# A nanobody against 15-hydroxyprostaglandin dehydrogenase

The target was 15-hydroxyprostaglandin dehydrogenase [NAD(+)], a prostaglandin-inactivating enzyme, from a neopterygian fish.

Target sequence: MALTLSGKAALVTGAAQGLGRGFAEILLQHGAKVALLDVNETAGSELKARFDEQYGADSTLFLPCDVSSEEQLTDAFAKTFERFGRLDIVCNNAGIGNENDWEKTVAINLNAVIRGTYLALQYMRKENRGHGGVIVNVASMAGLGPMLTNPVYTGTKHGVVGFSRALADASQVCNYGVRINILCPGFVNTDLLQSLTPNVHLEDSDKLKEEYKNLIGVLGMMEVQEVAAGFLELVRDESRNGAVLKVNKRSGTSFHTFS

The binder was a 123-residue nanobody, numbered sequentially here and not by an antibody scheme.

Starting sequence: QVQLQESGGGLVQAGGSLRLSCTASGRSLSLYNMGWFRQAPGKEREFVATVVRVGNVADYADSVKGRFTISRDNAKNTVYLQMNSLKPEDTAVYYCAAAYFFPGRDPADYYYWGQGTQVTVSS

In silico complex, binder last:
């Protein structure tokens, strides 16, 4: 397999499980070094041990990190740069689907993505002696249209899309040398999918639960590797800045066109 | 599961009119943004019209704007395409399609498709 990312350093949030683990693994498979950020120290340490056996201990770094903490996220970026000497790829992937703790959902799904993106630019911008690179912000199909069962989640993912597209334009105008792309998966077989909860502020919660089951049946459920392939294309395709890639079970992979 | 069935196609003279229908079974169309697409022989499937899930907001390809009208009747579980001032260029198989998140112009955004109905416009 071609090691097209050899010499590159990456940081992935929410990396201990789900999509983040898949993104970290595909980066390692292509020769990148990866910092794995997650709050779950047990899962993260176990994952690092498995990756070390397969890819070498010098290729991974695990950092316990709550992305909603400015201090912890800032420290994690600094430690990643200290360890690898560079930063080329950042995946802001951490997210939750808790409609009942909407402030935490906003803090993780939107605020942390904003903070992580600005931190990434600090290290990657060419005028700061960076090498340029790519940021992939993980949104959702719910970032492109409403998911009636999860209005808070929908709002945060729309925010990620809007923020990322605006910053991609700014990066190009300012010549940062950094591409900023957005990944919009449908339903994926992960713990996040199981953690999505109906909004208790809406009446008729049984109807919402039924609609949620219907949506999964209608839209289908992907495995992590299907989405990881799309993520890798956003990382490698130098022609893409501000691109929104949809990855869906039934319709596959396609770039979104805004009218 | 949603099963979509188109009807109302046929042969018509240029300048004439046809009304296509797309009836759904299995689920209510009120859950979906609905679209019409068409495919001429040897060409790719192209966007014709779409209507949002909630409300009557519609979007049209430039080539049909002013001549075609998409509408929906959720009580009959049916979406329509009224085609007026038909031209030979409108000759194609017309497909009804359903999408959940948004009424896009890209066929890849639509999850369910009918079998199609032939429209032939003679000069």
């Amino acid at each position: 397999m071609a090691l097209t990312l050899s010499g590159k350093a990456a940081l992935v949030t929410g990396a201990a499980q789900g999509l983040g683990r898949g993104f970290a693994e595909i980066l390692l498979q292509h020769g990148a070094k990866v910092a794995l950020l997650d709050v779950n120290e047990t899962a993260g340490s176990e994952l690092k041990a498995r990756f070390d056996e397969q890819y070498g201990a010098d290729s991974t770094l695990f950092l316990p990190c709550d992305v909603s903490s400015e201090e912890q996220l800032t420290d994690a970026f600094a430690k990643t740069f200290e360890r690898f000497g560079r930063l080329d790829i950042v995946c802001n992937n951490a997210g939750i689907g808790n409609e009942n703790d909407w402030e935490k959902t906003v803090a993780i799904n939107l605020n942390a993505v904003i903070r992580g993106t600005y931190l990434a630019l600090q290290y990657m911008r060419k005028e700061n002696r960076g090498h340029g690179g790519v940021i992939v912000n993980v949104a959702s199909m719910a970032g492109l249209g409403p998911m009636l069962t999860n209005p808070v989640y929908t709002g945060t993912k729309h925010g990620v899309v809007g923020f990322s597209r605006a910053l991609a334009d700014a990066s190009q105008v300012c010549n940062y040398g950094v591409r900023i792309n957005i990944l919009c998966p449908g339903f994926v077989n992960t713990d996040l999918l199981q953690s999505l909860t109906p909004n208790v502020h809406l009446e008729d919660s049984d109807k919402l639960k039924e609609e949620y089951k219907n949506l999964i049946g209608v839209l289908g459920m992907m495995e992590v590797q299907e989405v990881a392939a799309g993520f890798l294309e956003l990382v490698r395709d130098e022609s893409r800045n501000g691109a929104v890639l949809k990855v869906n079970k039934r319709s596959g992979t396609s770039f979104h066109t805004f009218s | 599961q949603v099963q979509l069935q188109e009807s109302g196609g046929g042969l018509v003279q240029a300048g004439g009119s046809l009304r296509l229908s797309c009836t759904a079974s299995g689920r209510s169309l009120s859950l979906y943004n609905m679209g019409w697409f068409r495919q001429a022989p040897g060409k790719e499937r192209e966007f014709v019209a779409t209507v949002v899930r909630v409300g009557n907001v519609a979007d049209y390809a430039d080539s049909v704007k002013g001549r075609f009208t998409i509408s929906r009747d959720n009580a009959k579980n049916t979406v329509y395409l009224q085609m007026n001032s038909l031209k030979p260029e409108d000759t194609a198989v017309y497909y009804c399609a359903a999408a959940y998140f948004f009424p896009g112009r890209d066929p890849a955004d639509y999850y369910y498709w009918g079998q199609g109905t032939q429209v032939t416009v003679s000069s």

The site spanned the target's M141–L148 stretch, a helical face from K207 to L219, and strands and loops from K246 onward. The starting binder engaged it mainly through CDR3. All structures and outcomes below were computed, and none was measured. Each round modified the baseline, the best design up to that point.

## Round 1: F102V + P107E + A108E

Predicted affinity declined from the baseline, and the variant was dropped. In CDR3, F102 had packed against the target's M141, L144 and H256, A108 had hydrogen-bonded through its backbone to S251, and P107 had made no steady contact. The variant had no reliable pose, leaving the cause unresolved.

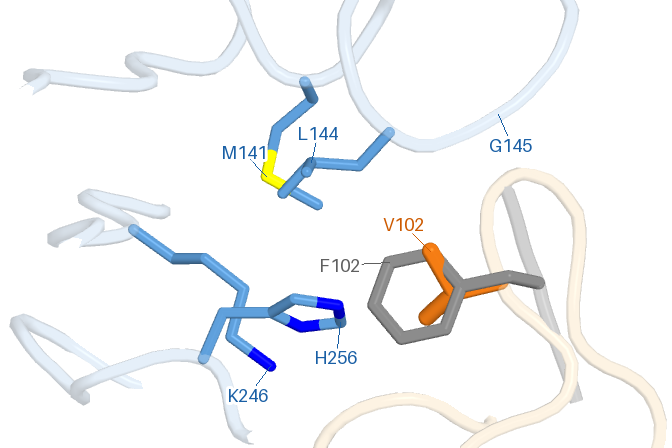
F102V near target M141, L144 and H256, with the old side chain gray, the new one orange and target residues blue. Only one of the repeated predictions is pictured each time, with dashes for its possible hydrogen bonds; the text goes by what most predictions agree on, which may be fewer bonds.

## Round 2: L31Y + Y111M

This mutant was expected to bind about as well as the baseline and was not kept. L31, in CDR1, had grazed the target's E211, while Y111, in CDR3, had rested on L219. Methionine might have preserved that greasy contact, but the pose was too uncertain to tell.

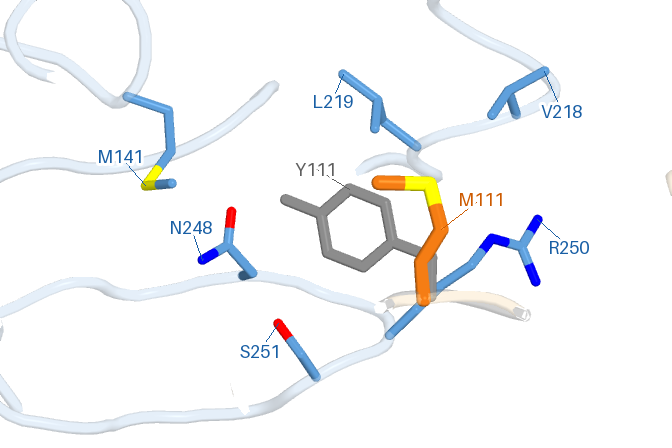
Y111M near target V218, L219 and R250.

## Round 3: Y111T

Against Y111T, the baseline held the predicted advantage and stayed. The variant could not be placed confidently. Small, polar threonine plausibly gave up the ring's packing on target L219 with nothing to compensate.

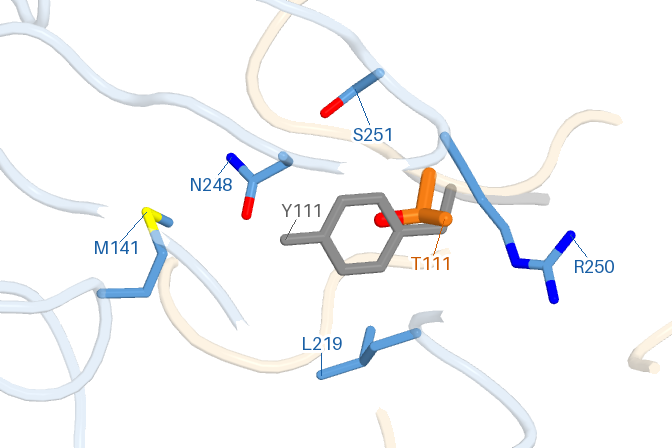
Y111T near target M141, L219 and R250.

## Round 4: P103D + A108E + Y111V

These CDR3 substitutions were a predicted setback and were discarded. P103 had no steady partner, whereas A108 and Y111 had engaged target S251 and L219. No dependable pose emerged to show which change mattered.

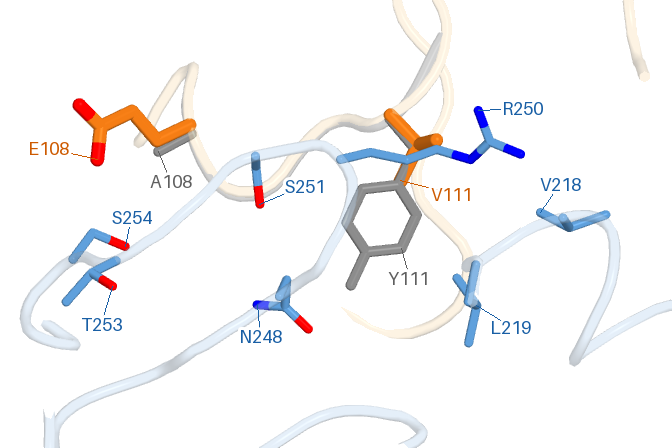
Y111V and A108E, laid onto the earlier pose, near target L219, S251 and S254.

## Round 5: R53I + Y111I

Modelled affinity fell, leaving the baseline in place. R53, in CDR2, had only brushed target P146. Isoleucine removed its charge, and a second isoleucine replaced the ring lying on L219, but the uncertain pose could not separate these effects.

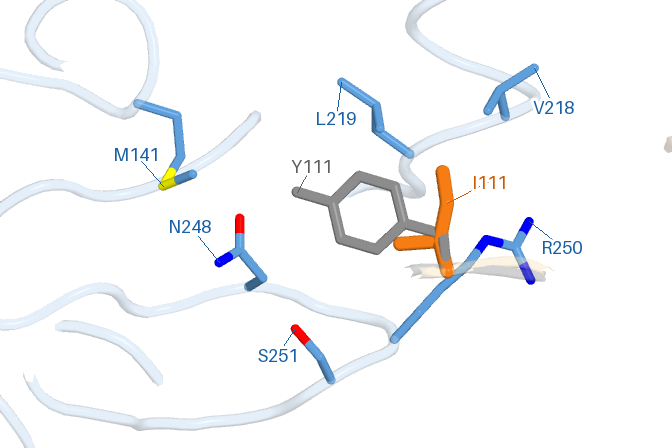
Y111I, laid onto the earlier pose, near target V218, L219 and R250.

## Round 6: L31Y + F102V

This mutant was predicted to bind more tightly and became the baseline. Y31 packed on target E211, which leucine had scarcely reached. V102 kept L144 and H256 but lost M141, and the binder's R53 gained a hydrogen bond to the backbone of target P146. Tyrosine's longer reach may have helped, although each substitution had appeared earlier with other partners without a gain.

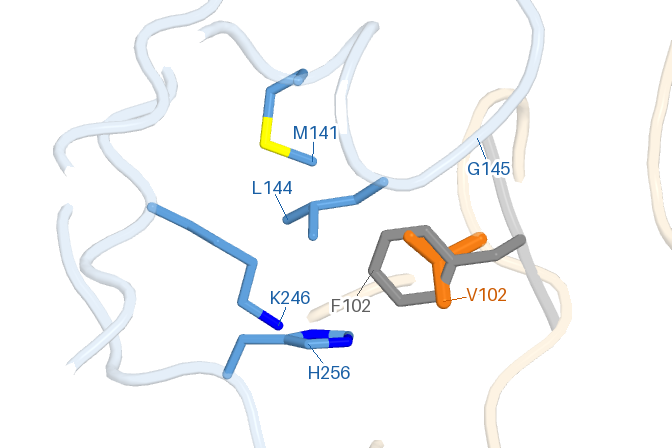
F102V near target M141, L144 and H256.

## Round 7: Y100R

Here the predicted advantage lay heavily with the baseline, which remained. Y100, in CDR3, had packed on L215 of the target helix. Arginine gave no trustworthy pose, and a flexible, charged side chain probably suited that hydrophobic surface poorly.

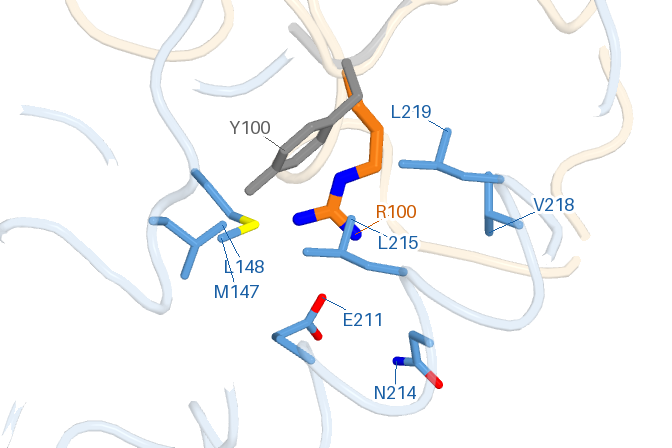
Y100R, laid onto the earlier pose, near target N214, L215 and L219.

## Round 8: R105P + A108E + Y111V

These substitutions were a predicted improvement and were carried forward. The pose shifted. P105 packed on target T257 and S259, where arginine had found no steady partner. A108 had by now only skimmed S251, whereas E108 formed a salt bridge with K246 and both hydrogen-bonded to and packed on S254. V111 lay against R250, where tyrosine had used L219.

Elsewhere, the binder's Q1, R27 and D59 gained polar links to N214, E211 and S259, respectively. F101 left A142, V102 left H256, and Y112 lost its bond to the V218 backbone. A108E and Y111V had fared worse in round 4, so their value apparently depended on context, possibly a loop shaped by P105.

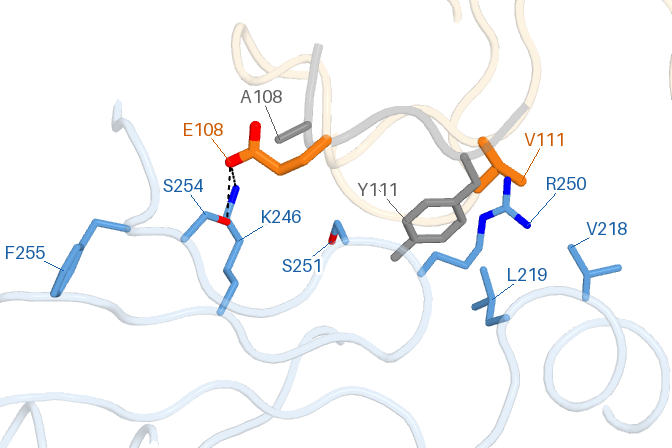
Y111V and A108E near target K246, R250 and S254.

## Round 9: Y31W + D106T + D109E

Predicted affinity dropped sharply, and the variant was rejected. Y31 had packed on target E211. In CDR3, D106 and D109 had both formed salt bridges with K246, and D106 had also packed on T257 and hydrogen-bonded to its side chain and backbone. Losing that carboxylate was a plausible cause, though the variant lacked a reliable pose.

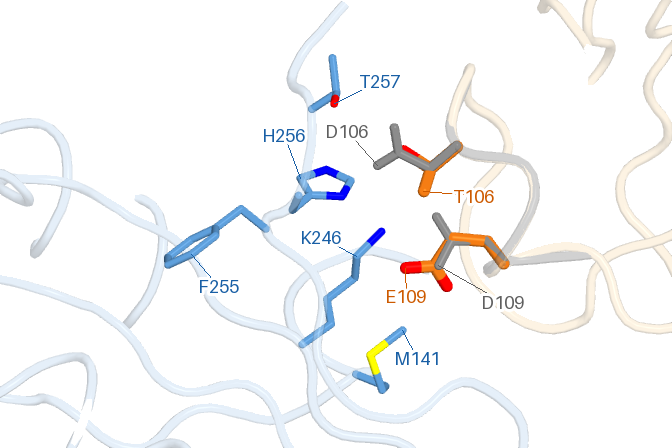
D106T and D109E, laid onto the earlier pose, near target K246 and T257.

## Round 10: D106G + V111I

This mutant was expected to bind far more weakly and was set aside, its pose unresolved. Glycine removed the side chain linking target K246 and T257, while isoleucine added bulk beside R250. Together with round 9, this implicated D106 without isolating it.

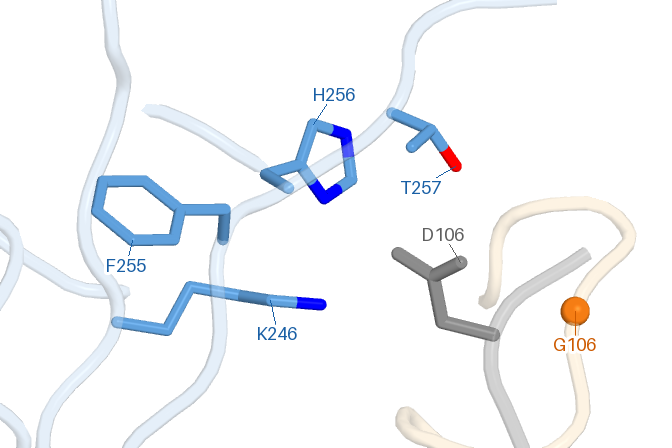
D106G near target K246, H256 and T257.

## Round 11: D59N + Y100F + D109E

The baseline kept a large predicted advantage over this variant. In CDR2, N59 lost aspartate's hydrogen bond to target S259. F100 still packed on L215, V218 and L219 but lacked tyrosine's hydrogen bond to N214. E109 retained the K246 salt bridge, yet P105 left T257 and S259, and D106 lost the T257 backbone. Conservative substitutions thus seemed to loosen both sides of the interface.

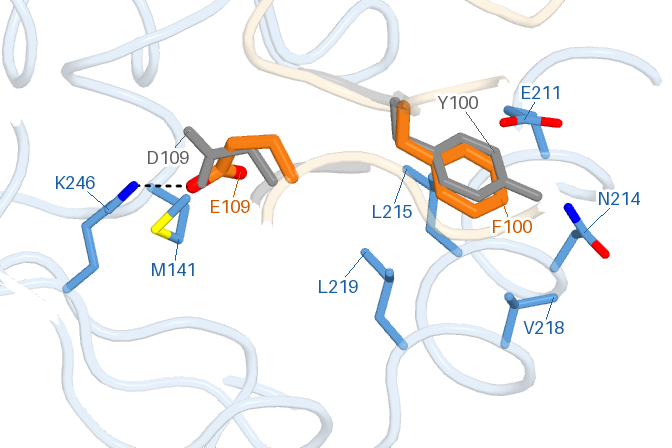
Y100F and D109E near target N214, L215 and K246.

## Round 12: P105Y + E108A

This pair was a major predicted setback and was not retained. It replaced the rigid proline lying on target T257 and S259 and removed the carboxylate serving K246 and S254. Either loss could have mattered, and no convincing pose distinguished them.

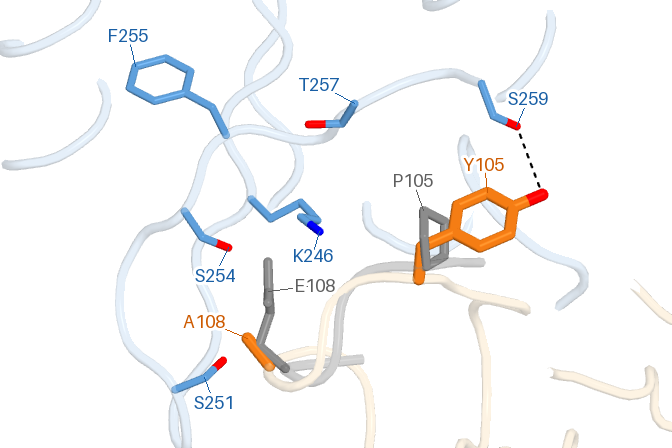
E108A and P105Y near target K246, S254 and T257.

## Round 13: Y31L + E108L + V111D

Computed affinity declined, so the baseline stood. In a shifted pose, L31 still packed on target E211. L108 touched S254 and bonded through its backbone to S251, but could not keep glutamate's salt bridge or side-chain hydrogen bond. D111 packed on L219 and made a backbone hydrogen bond with R250.

The binder's F101 regained A142 and Y112 regained V218, while Q1 lost N214, D59 lost S259 and Y100 lost V218. The restored contacts apparently did not repay the losses.

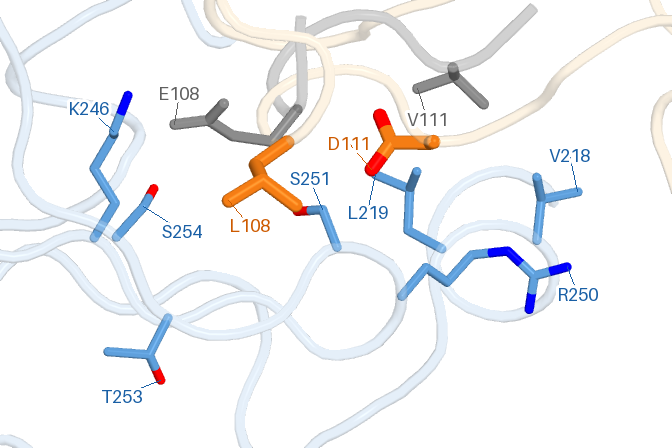
E108L and V111D near target L219, K246, R250 and S254.

## Round 14: S30I + P103D + P107E

This mutant was predicted to bind more strongly and became the baseline. None of these positions, in CDR1 and CDR3, touched the target steadily before or after, and the binder's Q1 lost its bond to target N214. The contacts did not explain the gain.

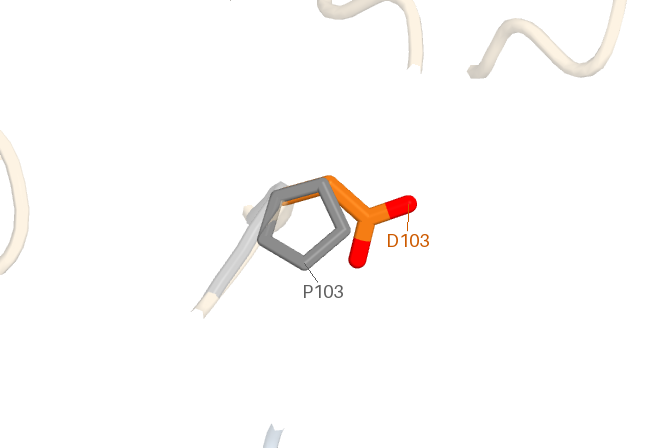
P103D, with no target residue close enough to be drawn.

## Round 15: A99K

Against the baseline, A99K held a large predicted advantage and was adopted. Neither residue at this CDR3 position contacted the target steadily, but its neighbors rearranged. Y100 regained a hydrogen bond to target N214, F101 exchanged L219 for P146, and V102 exchanged L144 for M141. Lysine probably acted indirectly, by changing how the loop sat.

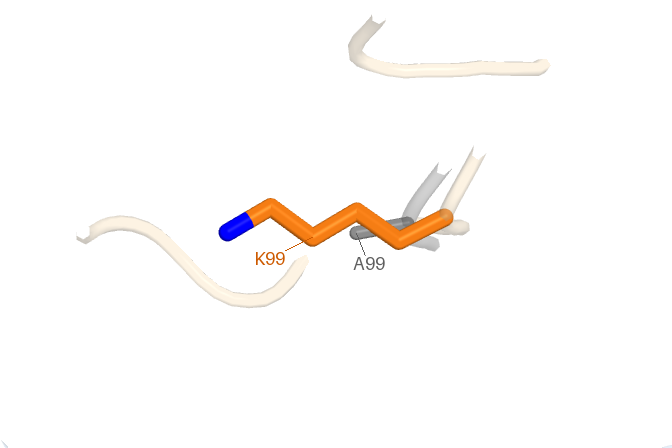
A99K, with no target residue close enough to be drawn.

## Round 16: Y100F + D103E + G104S

These substitutions were a predicted setback and were dropped. F100 kept its hydrophobic packing but again lost the bond to target N214. E103 preserved the backbone-to-backbone hydrogen bond that D103 now made with L144, and added packing on G145 and P146. S104, like glycine, barely reached the target. The missing hydroxyl was a likely contributor, though never tested alone.

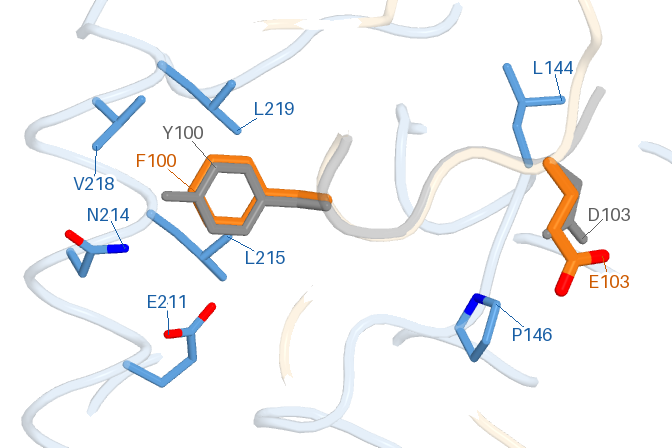
Y100F and D103E near target L144, P146, N214 and L215.

## What the target wants from a binder

The best design came from round 15 and carried S30I + L31Y + A99K + F102V + P103D + R105P + P107E + A108E + Y111V. It was predicted to bind far better than the starting nanobody, with a confidently modelled interface.

Final sequence: QVQLQESGGGLVQAGGSLRLSCTASGRSLIYYNMGWFRQAPGKEREFVATVVRVGNVADYADSVKGRFTISRDNAKNTVYLQMNSLKPEDTAVYYCAAKYFVDGPDEEDYVYWGQGTQVTVSS

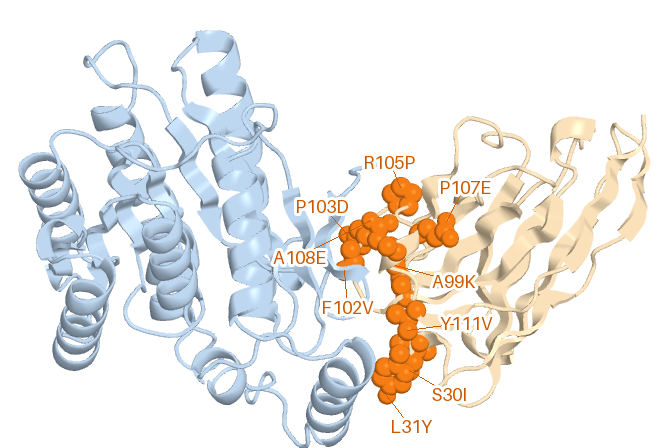
The final complex, with the target pale blue, the binder pale orange and side chains that differ from the start as orange spheres.

The predictions favored carboxylates at binder positions 106, 108 and 109, gathered around target K246, with D106 also holding T257 and E108 holding S254. On the helix, they favored tyrosine at 100, which combined packing on L215, V218 and L219 with a hydrogen bond to N214. Hydrophobic F101 and V102 covered the M141 region, while compact P105 and V111 fitted T257 and R250. The binder's R27, Y31, R53 and D59 supported the rim, and K99 appeared to help without steady contact.

The predictions argued against arginine at 100 and, less directly, against removing its hydroxyl or the carboxylates at 106 and 108. They also cautioned against shrinking Y111 on its own, since a smaller residue there accompanied a gain only when other CDR3 positions changed with it.